# Substitutions in an antibody Fv against a DUF309 protein

The target is a DUF309 domain-containing protein from Bellilinea caldifistulae, possibly a single domain of it, whose residues appear without a prefix: MEQSRYGKLHPQAGIGIELFNKGEYFEAHEALELAWREEPGPVREFYRGILQIGVAYHHILNGNYRGAVKMFNRAKKWLAAYPAFYRGVNLAQLKDDALQAEKRLIELGMENIHQFERDLLKPILLEGTPE

The starting Fv, with its heavy (H:) and light (L:) chains each numbered sequentially: VH: QVQLVESGGGLVQPGGSLRLSCAASGLPIRFFQLNWVRQAPGKGLEWVSVINVGGQTYYADSVKGRFTISRHNSKNTLYLEMNSLRPEDTAVYYCARLSKGLYPGFAVWGQGTTVTVSS VL: DIQLTQSPSSLSASVGDRVTITCQASQDVSKYLNWYQQKPGKAPKLLIYDANKLETGVPSRFSASGSGTDFTFTISSLQPEDIATYYCQHDYRKSGNPYTFGGGTKVEIK

Co-folded model of the target and the binder:
């Protein structure tokens, strides 16, 4: 239980989350993909789920409606297996933020994707270590 | 490490046509929206056109119906087909990419190619 | 389309002076405003995005503020290498052309 919540991330996954939180989603995807490829253990698909949310956000910003919807759907499948707080990440908040972004994207539709409000693309919240 | 290089500019008579190219390196253009921005001699910057990843295109009113933006993803090249050229289209034409971040401005620019429309 | 009006159109100042440029949008553009530097014969360079954020590698003497319709760009201590024309540009994509530039402000050294 404690290891699942406060366990370590691959160094490249840490870099990927920092890039994600700067809004550099293409580069975040590259770092998280490297972590995913090198990971033999249970955290592997956690990295894949996060990188797919990042790719969805990238697609929104670059006007790729179908790519964004596809990546949101894939990310949900991978992240369903992980608890609300995992490896220092508030995953529950990330999943809720991604759901709200997806709902807004679908509401706008393909022809109005350029109107997507960038403030809906929220950073990943990290937990501090308990004192 | 990302570079954009424009080419295809030149002298053309009013009513003529020209195709500009923008070759990208260090950047797979299929993942990014791409823009043309122009600057007439002694004047400010004017946005011309954008193509997004989903294939949608938008144009400034001043060029709508005369200019066509396109790209070839495997050649990593953006194009601007210009028809029915007018003297007021005389400008340096830049291709530009949005920032890679959440808060896009035009962070990557080429050096420009010059189009002169005169008789 | 959203119009951006820069003031002044040109200015001259001494090295070390504080320089202020304004940009007024015809409609609310929230914080979706960027600032560029363009030196003669060169492509524009992004300095500031999202109204007040510095692009990587931009010196700290450059700053900006504002939201909605009124925006300000400041050089706290003008340097010789800051001779350029400065442009504001919106990326508010909800109406009209998604990207419009201001008319520019030419900055010169006395």
């Amino acid at each position: 239980m404690e290891q699942s919540r406060y366990g370590k991330l691959h160094p490249q996954a840490g870099i990927g989350i920092e890039l994600f939180n700067k809004g550099e989603y293409f580069e975040a995807h590259e770092a998280l993909e490297l972590a995913w490829r090198e990971e033999p253990g249970p955290v592997r698909e956690f990295y894949r789920g996060i990188l797919q949310i990042g790719v969805a956000y990238h697609h929104i910003l670059n006007g790729n409606y179908r790519g964004a919807v596809k990546m949101f759907n894939r990310a949900k499948k991978w992240l369903a297996a992980y608890p609300a707080f995992y490896r220092g990440v508030n995953l529950a908040q990330l999943k809720d933020d991604a759901l709200q972004a997806e709902k807004r994207l679908i509401e706008l539709g393909m022809e109005n994707i350029h109107q997507f409000e960038r403030d809906l693309l929220k950073p990943i919240l990290l937990e501090g270590t308990p004192e | 490490q990302v570079q954009l290089v424009e080419s295809g500019g030149g002298l053309v008579q009013p009513g003529g046509s020209l195709r500009l190219s923008c070759a990208a390196s260090g950047l797979p253009i299929r993942f990014f929206q791409l823009n043309w921005v122009r600057q007439a001699p002694g004047k400010g910057l004017e946005w011309v056109s954008v193509i997004n990843v989903g294939g949608q295109t938008y144009y400034a009113d001043s060029v709508k119906g005369r200019f066509t933006i396109s790209r070839h993803n495997s050649k990593n090249t953006l194009y601007l087909e210009m028809n029915s050229l007018r003297p007021e289209d005389t400008a340096v034409y830049y291709c530009a990419r949005l920032s890679k971040g959440l808060y896009p401005g035009f962070a990557v620019w080429g050096q420009g190619t010059t189009v002169t429309v005169s008789s | 389309d959203i119009q951006l009006t820069q003031s002044p159109s040109s200015l001259s100042a001494s090295v070390g002076d504080r320089v202020t440029i304004t940009c007024q949008a015809s409609q609310d553009v929230s914080k979706y405003l960027n600032w560029y530097q363009q030196k003669p014969g060169k492509a524009p360079k992004l300095l500031i995005y999202d109204a007040n954020k510095l692009e990587t590698g931009v010196p700290s003497r450059f700053s900006a503020s504002g939201s909605g319709t009124d925006f300000t760009f400041t050089i706290s201590s003008l340097q010789p290498e800051d001779i350029a024309t400065y442009y504001c540009q919106h990326d508010y994509r909800k109406s009209g052309n998604p990207y419009t530039f201001g008319g520019g402000t030419k900055v010169e050294i006395k």

All structures and binding outcomes here are computed predictions, not laboratory measurements.

## 1. What happens with H:glycine 101 to asparagine and H:leucine 102 to arginine?

H:Gly101 grazes Gly23, Glu24 and Leu61, while H:Leu102 shares a backbone hydrogen bond with Gly23 and packs against Gly23, Tyr25, Arg118 and Leu121. The design ranks lower than the start, which remains the working design. The asparagine rests on Gly23. The arginine keeps the Gly23 and Tyr25 contacts and hydrogen-bonds to the Leu121 backbone, but no longer packs on Arg118 or Leu121. Either substitution could be responsible.

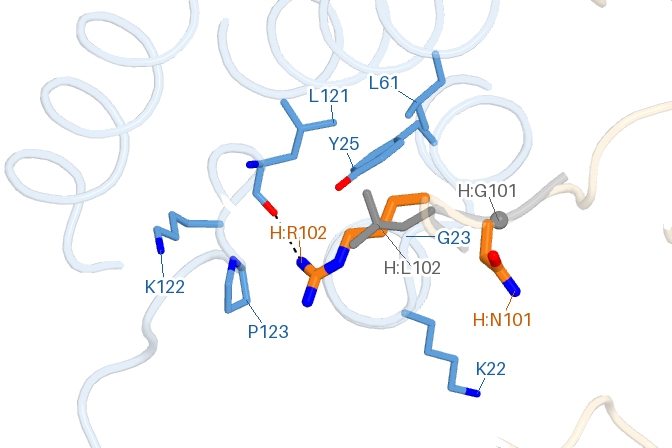
H:Gly101 to Asn and H:Leu102 to Arg near Gly23, Tyr25 and Leu121, with old side chains gray, new ones orange and target residues blue. Dashes in these pictures mark polar contacts in a single prediction; some don't hold up in repeat predictions, and the text doesn't count them.

## 2. What does H:valine 53 to alanine do?

H:Val53 makes a backbone hydrogen bond with Asn62 and lies against Asn62 and Asn64. Predicted binding is about the same, and valine stays. Alanine gives up Asn64 but keeps both interactions with Asn62, which may be enough in this setting.

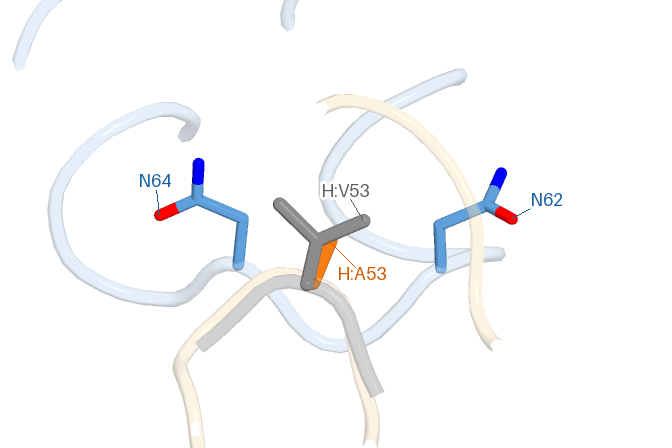
H:Val53 to Ala beside Asn62 and Asn64.

## 3. What about H:lysine 100 to glutamate with L:lysine 94 to arginine?

H:Lys100 only brushes Gly23 and Glu24, whereas L:Lys94 packs against Gln115 and forms a salt bridge with Glu117. The design is predicted to bind far worse and is dropped. It has no reliable docked position. A glutamate might be repelled by Glu24 and Glu27, but neither substitution is tested alone.

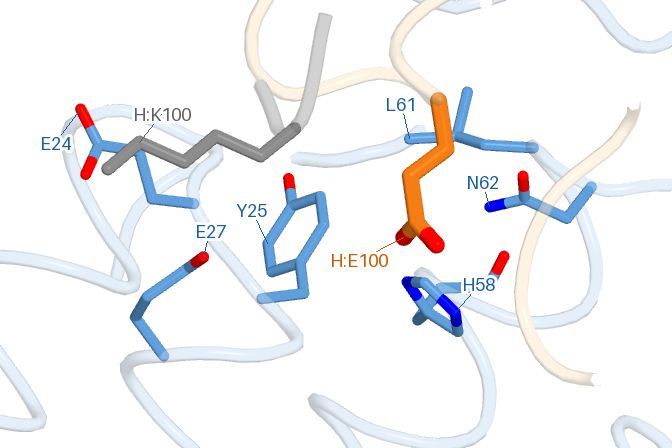
H:Lys100 to Glu near Glu24 and Glu27, with the variant laid onto the earlier design's pose.

## 4. How does H:glutamine 33 to phenylalanine fare?

H:Gln33 hydrogen-bonds to the Leu61 backbone, and its own backbone bonds to Asn62. The design ranks far lower, so glutamine stays. The antibody's placement becomes uncertain, possibly because a rigid ring cannot fit where a slender, flexible side chain does.

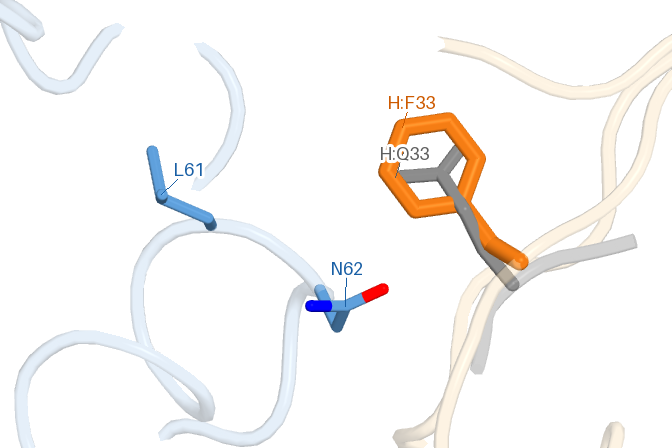
H:Gln33 to Phe with Leu61 and Asn62.

## 5. What follows from H:glutamine 56 to histidine?

H:Gln56 makes a hydrogen bond to the backbone of Met110. The substitution is expected to reduce affinity and is not kept. Histidine leans on Met110 and Glu111 without that bond, suggesting that the packing does not make up for it.

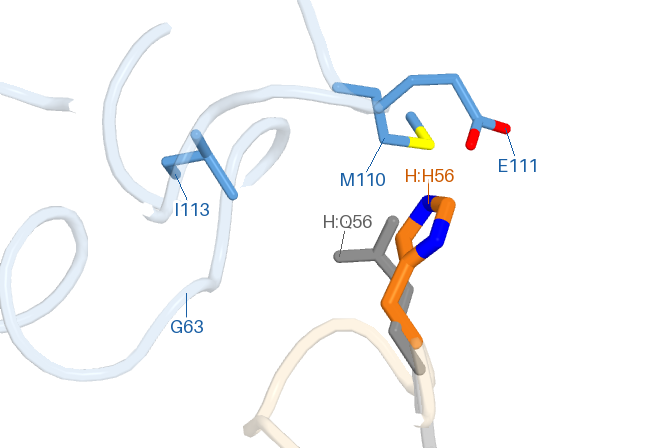
H:Gln56 to His beside Met110 and Glu111.

## 6. What does H:glycine 101 to serine do?

This CDR-H3 glycine has only glancing contact with Gly23, Glu24 and Leu61. The design is expected to be a weaker binder, and glycine remains. Serine does settle against Gly23 and Glu24, so the cost may lie in the loop's shape, since glycine allows backbone angles that other residues resist.

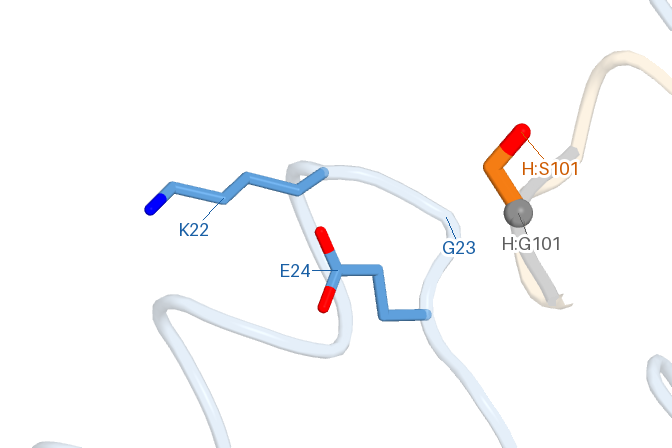
H:Gly101 to Ser near Gly23 and Glu24.

## 7. How does L:aspartate 91 to methionine turn out?

L:Asp91 forms a salt bridge with Arg118. The design is predicted to bind far worse and is set aside. Methionine cannot pair with a charge, but with no dependable model of the complex, it is unclear whether the missing bridge explains the drop.

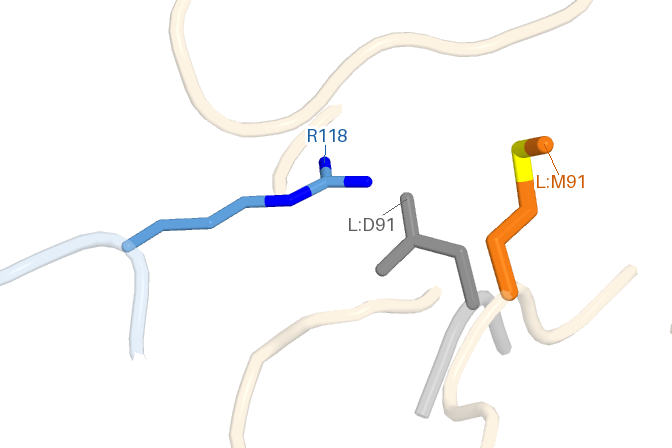
L:Asp91 to Met with Arg118.

## 8. What about H:glutamine 33 to methionine?

The glutamine bonds to Leu61 through its side chain and to Asn62 through its backbone. This design is predicted to bind better and becomes the working design. Methionine loses the Leu61 bond, keeps the backbone bond and now packs against Asn62. Given the phenylalanine result, a flexible, unbranched shape seems to matter more here than polarity.

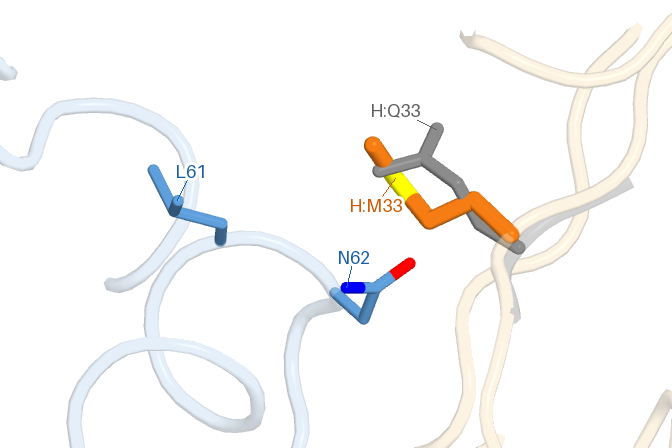
H:Gln33 to Met beside Leu61 and Asn62.

## 9. What happens with L:arginine 93 to tyrosine?

L:Arg93 rests on His114, close to the like charge of Arg118. The design ranks lower, and arginine is retained. Tyrosine hydrogen-bonds to His114 and packs against it and Gln115. Elsewhere, H:Leu102 lets go of Gly23 and L:Lys94 of Gln115, while new contacts form with Lys22, Phe26 and Arg118. This rearrangement may cost more than removing the repulsion gains.

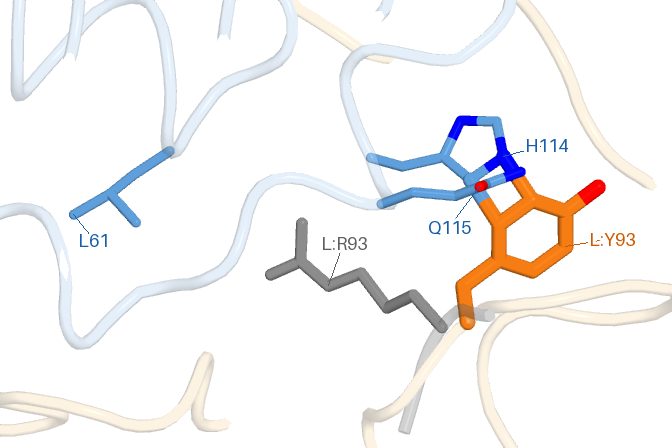
L:Arg93 to Tyr near His114 and Gln115.

## 10. How do H:proline 104 to leucine and L:aspartate 91 to leucine combine?

Both original residues meet Arg118, the proline by packing and the aspartate by a salt bridge. The design ranks about the same, and neither substitution is adopted. H:Leu104 still packs on Arg118, L:Leu91 hardly reaches it, and L:Lys94 leaves Gln115. The bridge appears dispensable here, so its loss alone may not explain the L:Met91 result.

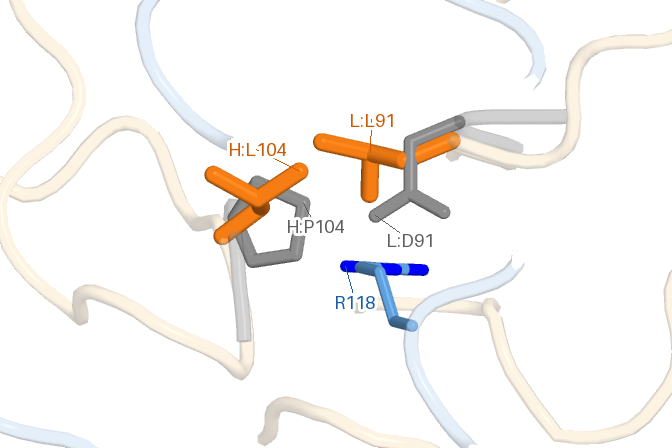
H:Pro104 to Leu and L:Asp91 to Leu around Arg118.

## 11. What about L:tyrosine 32 to glutamate with L:aspartate 91 to glutamate?

L:Tyr32 lies against Arg118, the salt-bridge partner of L:Asp91. Expected affinity is roughly unchanged, as the working design also remains. L:Glu32 finds no lasting partner, and L:Glu91 only skims Arg118. The L:Asp50 bridge to Arg118 and the L:Lys94 packing on Gln115 also disappear. The contacts do not explain why these losses cost so little.

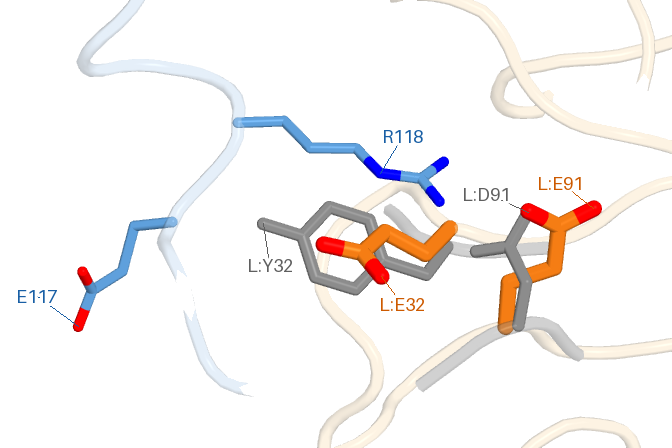
L:Tyr32 to Glu and L:Asp91 to Glu near Glu117 and Arg118.

## 12. What does H:proline 104 to arginine do?

H:Pro104 sits against Arg118. The substitution is expected to enhance affinity and joins H:Met33 in the working design. The arginine also packs on Arg118, despite their like charges. H:Tyr103 gains packing on Leu61 and a hydrogen bond to Asn62, and H:Gln56 packs on Met110, while H:Leu102 loses its Gly23 bond and Arg118 contact. Removing the rigid proline may let the loop settle more favorably, though leucine here, paired with L:Leu91, brings no gain.

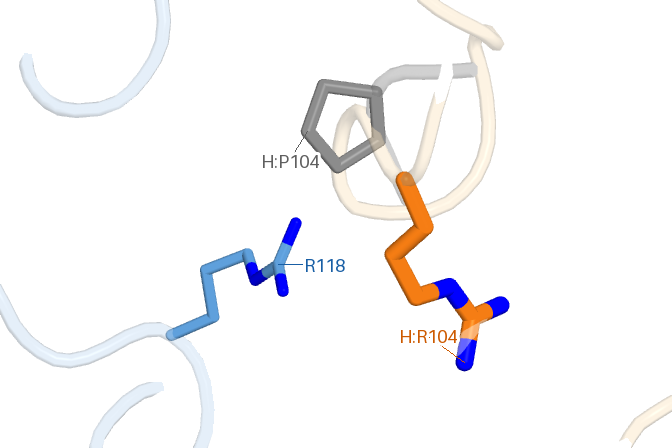
H:Pro104 to Arg beside Arg118.

## 13. How does H:glycine 101 to leucine fare?

The glycine now lightly touches Lys22, Gly23 and Glu24. The design is predicted to bind worse and is not carried forward. Leucine packs against Lys22, but as with serine and asparagine, added contact accompanies a lower rank. The loop probably prefers having no side chain here.

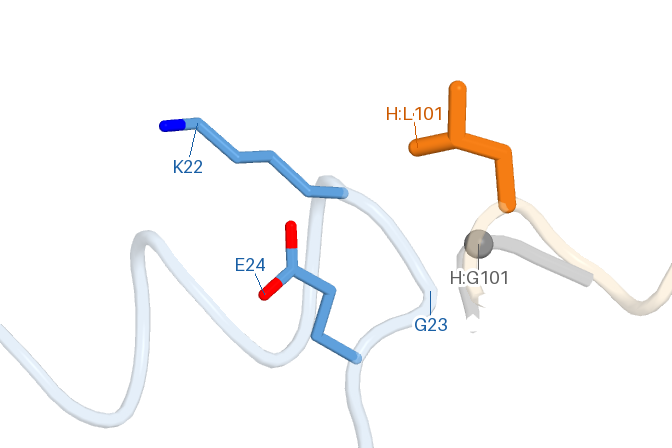
H:Gly101 to Leu near Lys22, Gly23 and Glu24.

## 14. What follows from H:leucine 102 to glycine with L:aspartate 91 to histidine?

H:Leu102 lies against Gly23 and Tyr25, and L:Asp91 pairs with Arg118. The design is expected to be a much weaker binder and is discarded. The glycine merely grazes Leu61 and Asn62, and the histidine Arg118. H:Tyr103 moves from Asn62 to Gly23, H:Arg104 bridges to Glu24, and H:Gln56 trades Met110 packing for a bond to Glu111. Leucine may help anchor the loop, but the histidine could also be responsible.

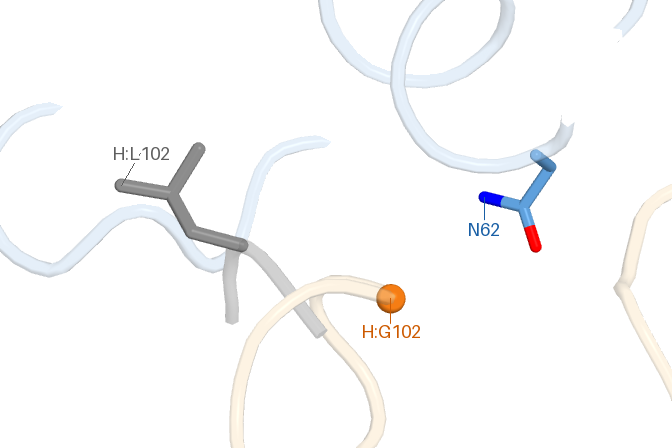
H:Leu102 to Gly near Asn62, with the old binder laid onto the new pose.

## 15. What happens with H:methionine 33 to tyrosine and H:valine 53 to serine?

Both residues pack against Asn62 and bond to it through their backbones, and the valine also touches Asn64. The design ranks far lower, so both stay. No convincing complex emerges. This echoes phenylalanine at H:33 and suggests that rings fit poorly there, though serine may contribute.

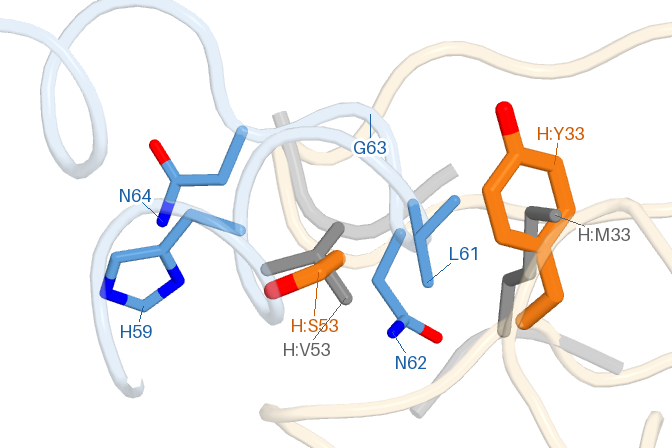
H:Met33 to Tyr and H:Val53 to Ser with Leu61, Asn62 and Asn64.

## 16. What does H:valine 53 to alanine do in the current working design?

The valine still packs on Asn62 and Asn64 and shares a backbone bond with Asn62. The design is predicted to bind worse, and valine is kept. Alanine again loses Asn64, but now H:Tyr58 also loses its hydrogen bond and packing with His114, and H:Gln56 its packing on Met110. New contacts with Phe26 and Gly23 apparently do not compensate. Since alanine is neutral in design 2, its cost seems to depend on the surrounding residues.

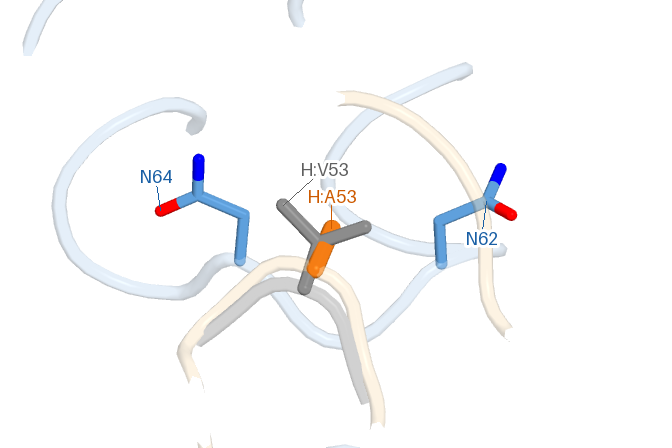
H:Val53 to Ala next to Asn62 and Asn64.

## 17. How do H:asparagine 52 to glutamate and L:proline 98 to phenylalanine combine?

H:Asn52 rests on Gly63, and L:Pro98 has no consistent contact with the target. The design is expected to be a stronger binder and becomes the working design. Glutamate keeps the Gly63 contact, and phenylalanine reaches His114. H:Lys100 gains packing on Glu27, while H:Tyr103 leaves Asn62 and H:Gln56 stops packing on Met110. An aromatic ring against histidine is a plausible benefit, but neither substitution can be credited alone.

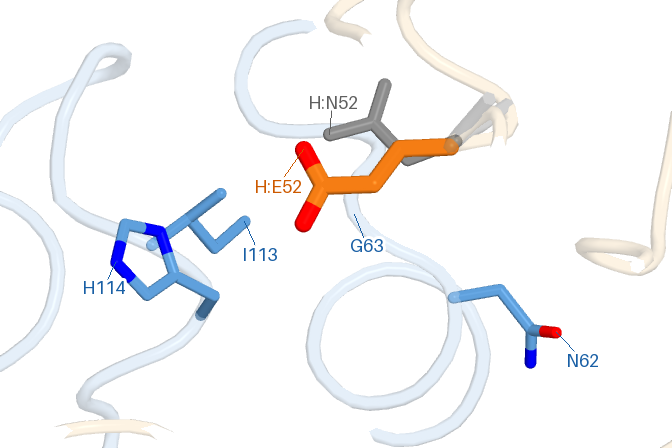
H:Asn52 to Glu near Asn62, Gly63 and His114.

## Which design ranks highest?

Design 17, carrying H:Met33, H:Glu52, H:Arg104 and L:Phe98, ranks far higher than the start and has a confidently predicted interface.

Its sequence is: VH: QVQLVESGGGLVQPGGSLRLSCAASGLPIRFFMLNWVRQAPGKGLEWVSVIEVGGQTYYADSVKGRFTISRHNSKNTLYLEMNSLRPEDTAVYYCARLSKGLYRGFAVWGQGTTVTVSS VL: DIQLTQSPSSLSASVGDRVTITCQASQDVSKYLNWYQQKPGKAPKLLIYDANKLETGVPSRFSASGSGTDFTFTISSLQPEDIATYYCQHDYRKSGNFYTFGGGTKVEIK

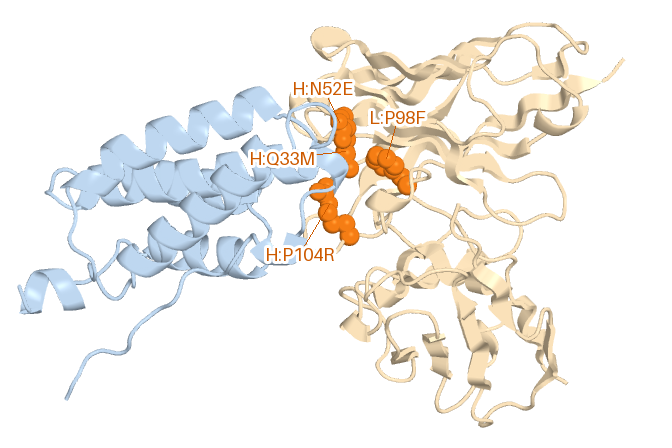
The whole final complex, with the target pale blue, the binder pale orange and side chains that differ from the start as orange spheres.

## What does this target want from a binder?

Around Asn62, Gly63 and Asn64, the predictions favor backbone hydrogen bonds from H:33, H:53 and H:54, with flexible methionine at H:33 and valine at H:53. Aromatic side chains cover two other patches: H:Phe31 and H:Phe32 sit at Phe26 and His58, while H:Tyr58 and L:Phe98 meet His114. L:Phe98 is favored together with H:Glu52 on Gly63.

In CDR-H3, the predictions favor glycine at H:101, leucine at H:102 against Leu61, Arg118 and Leu121, and arginine over proline at H:104, probably for the loop's shape. H:Lys100 lies by the acidic Glu24 and Glu27, and H:Tyr103 bonds to Asp119. L:Lys94 pairs with Glu117, and L:Tyr32 and L:Asp91 hold Arg118, although some paired replacements of these last two are tolerated.

The predictions disfavor rings at H:33, the side chains tried at H:101, histidine at H:56, methionine at L:91 and tyrosine at L:93. Paired changes also counsel caution about an acid at H:100 or removing H:Leu102. Added local contact often accompanies a lower rank, so each substitution is best judged across the whole interface.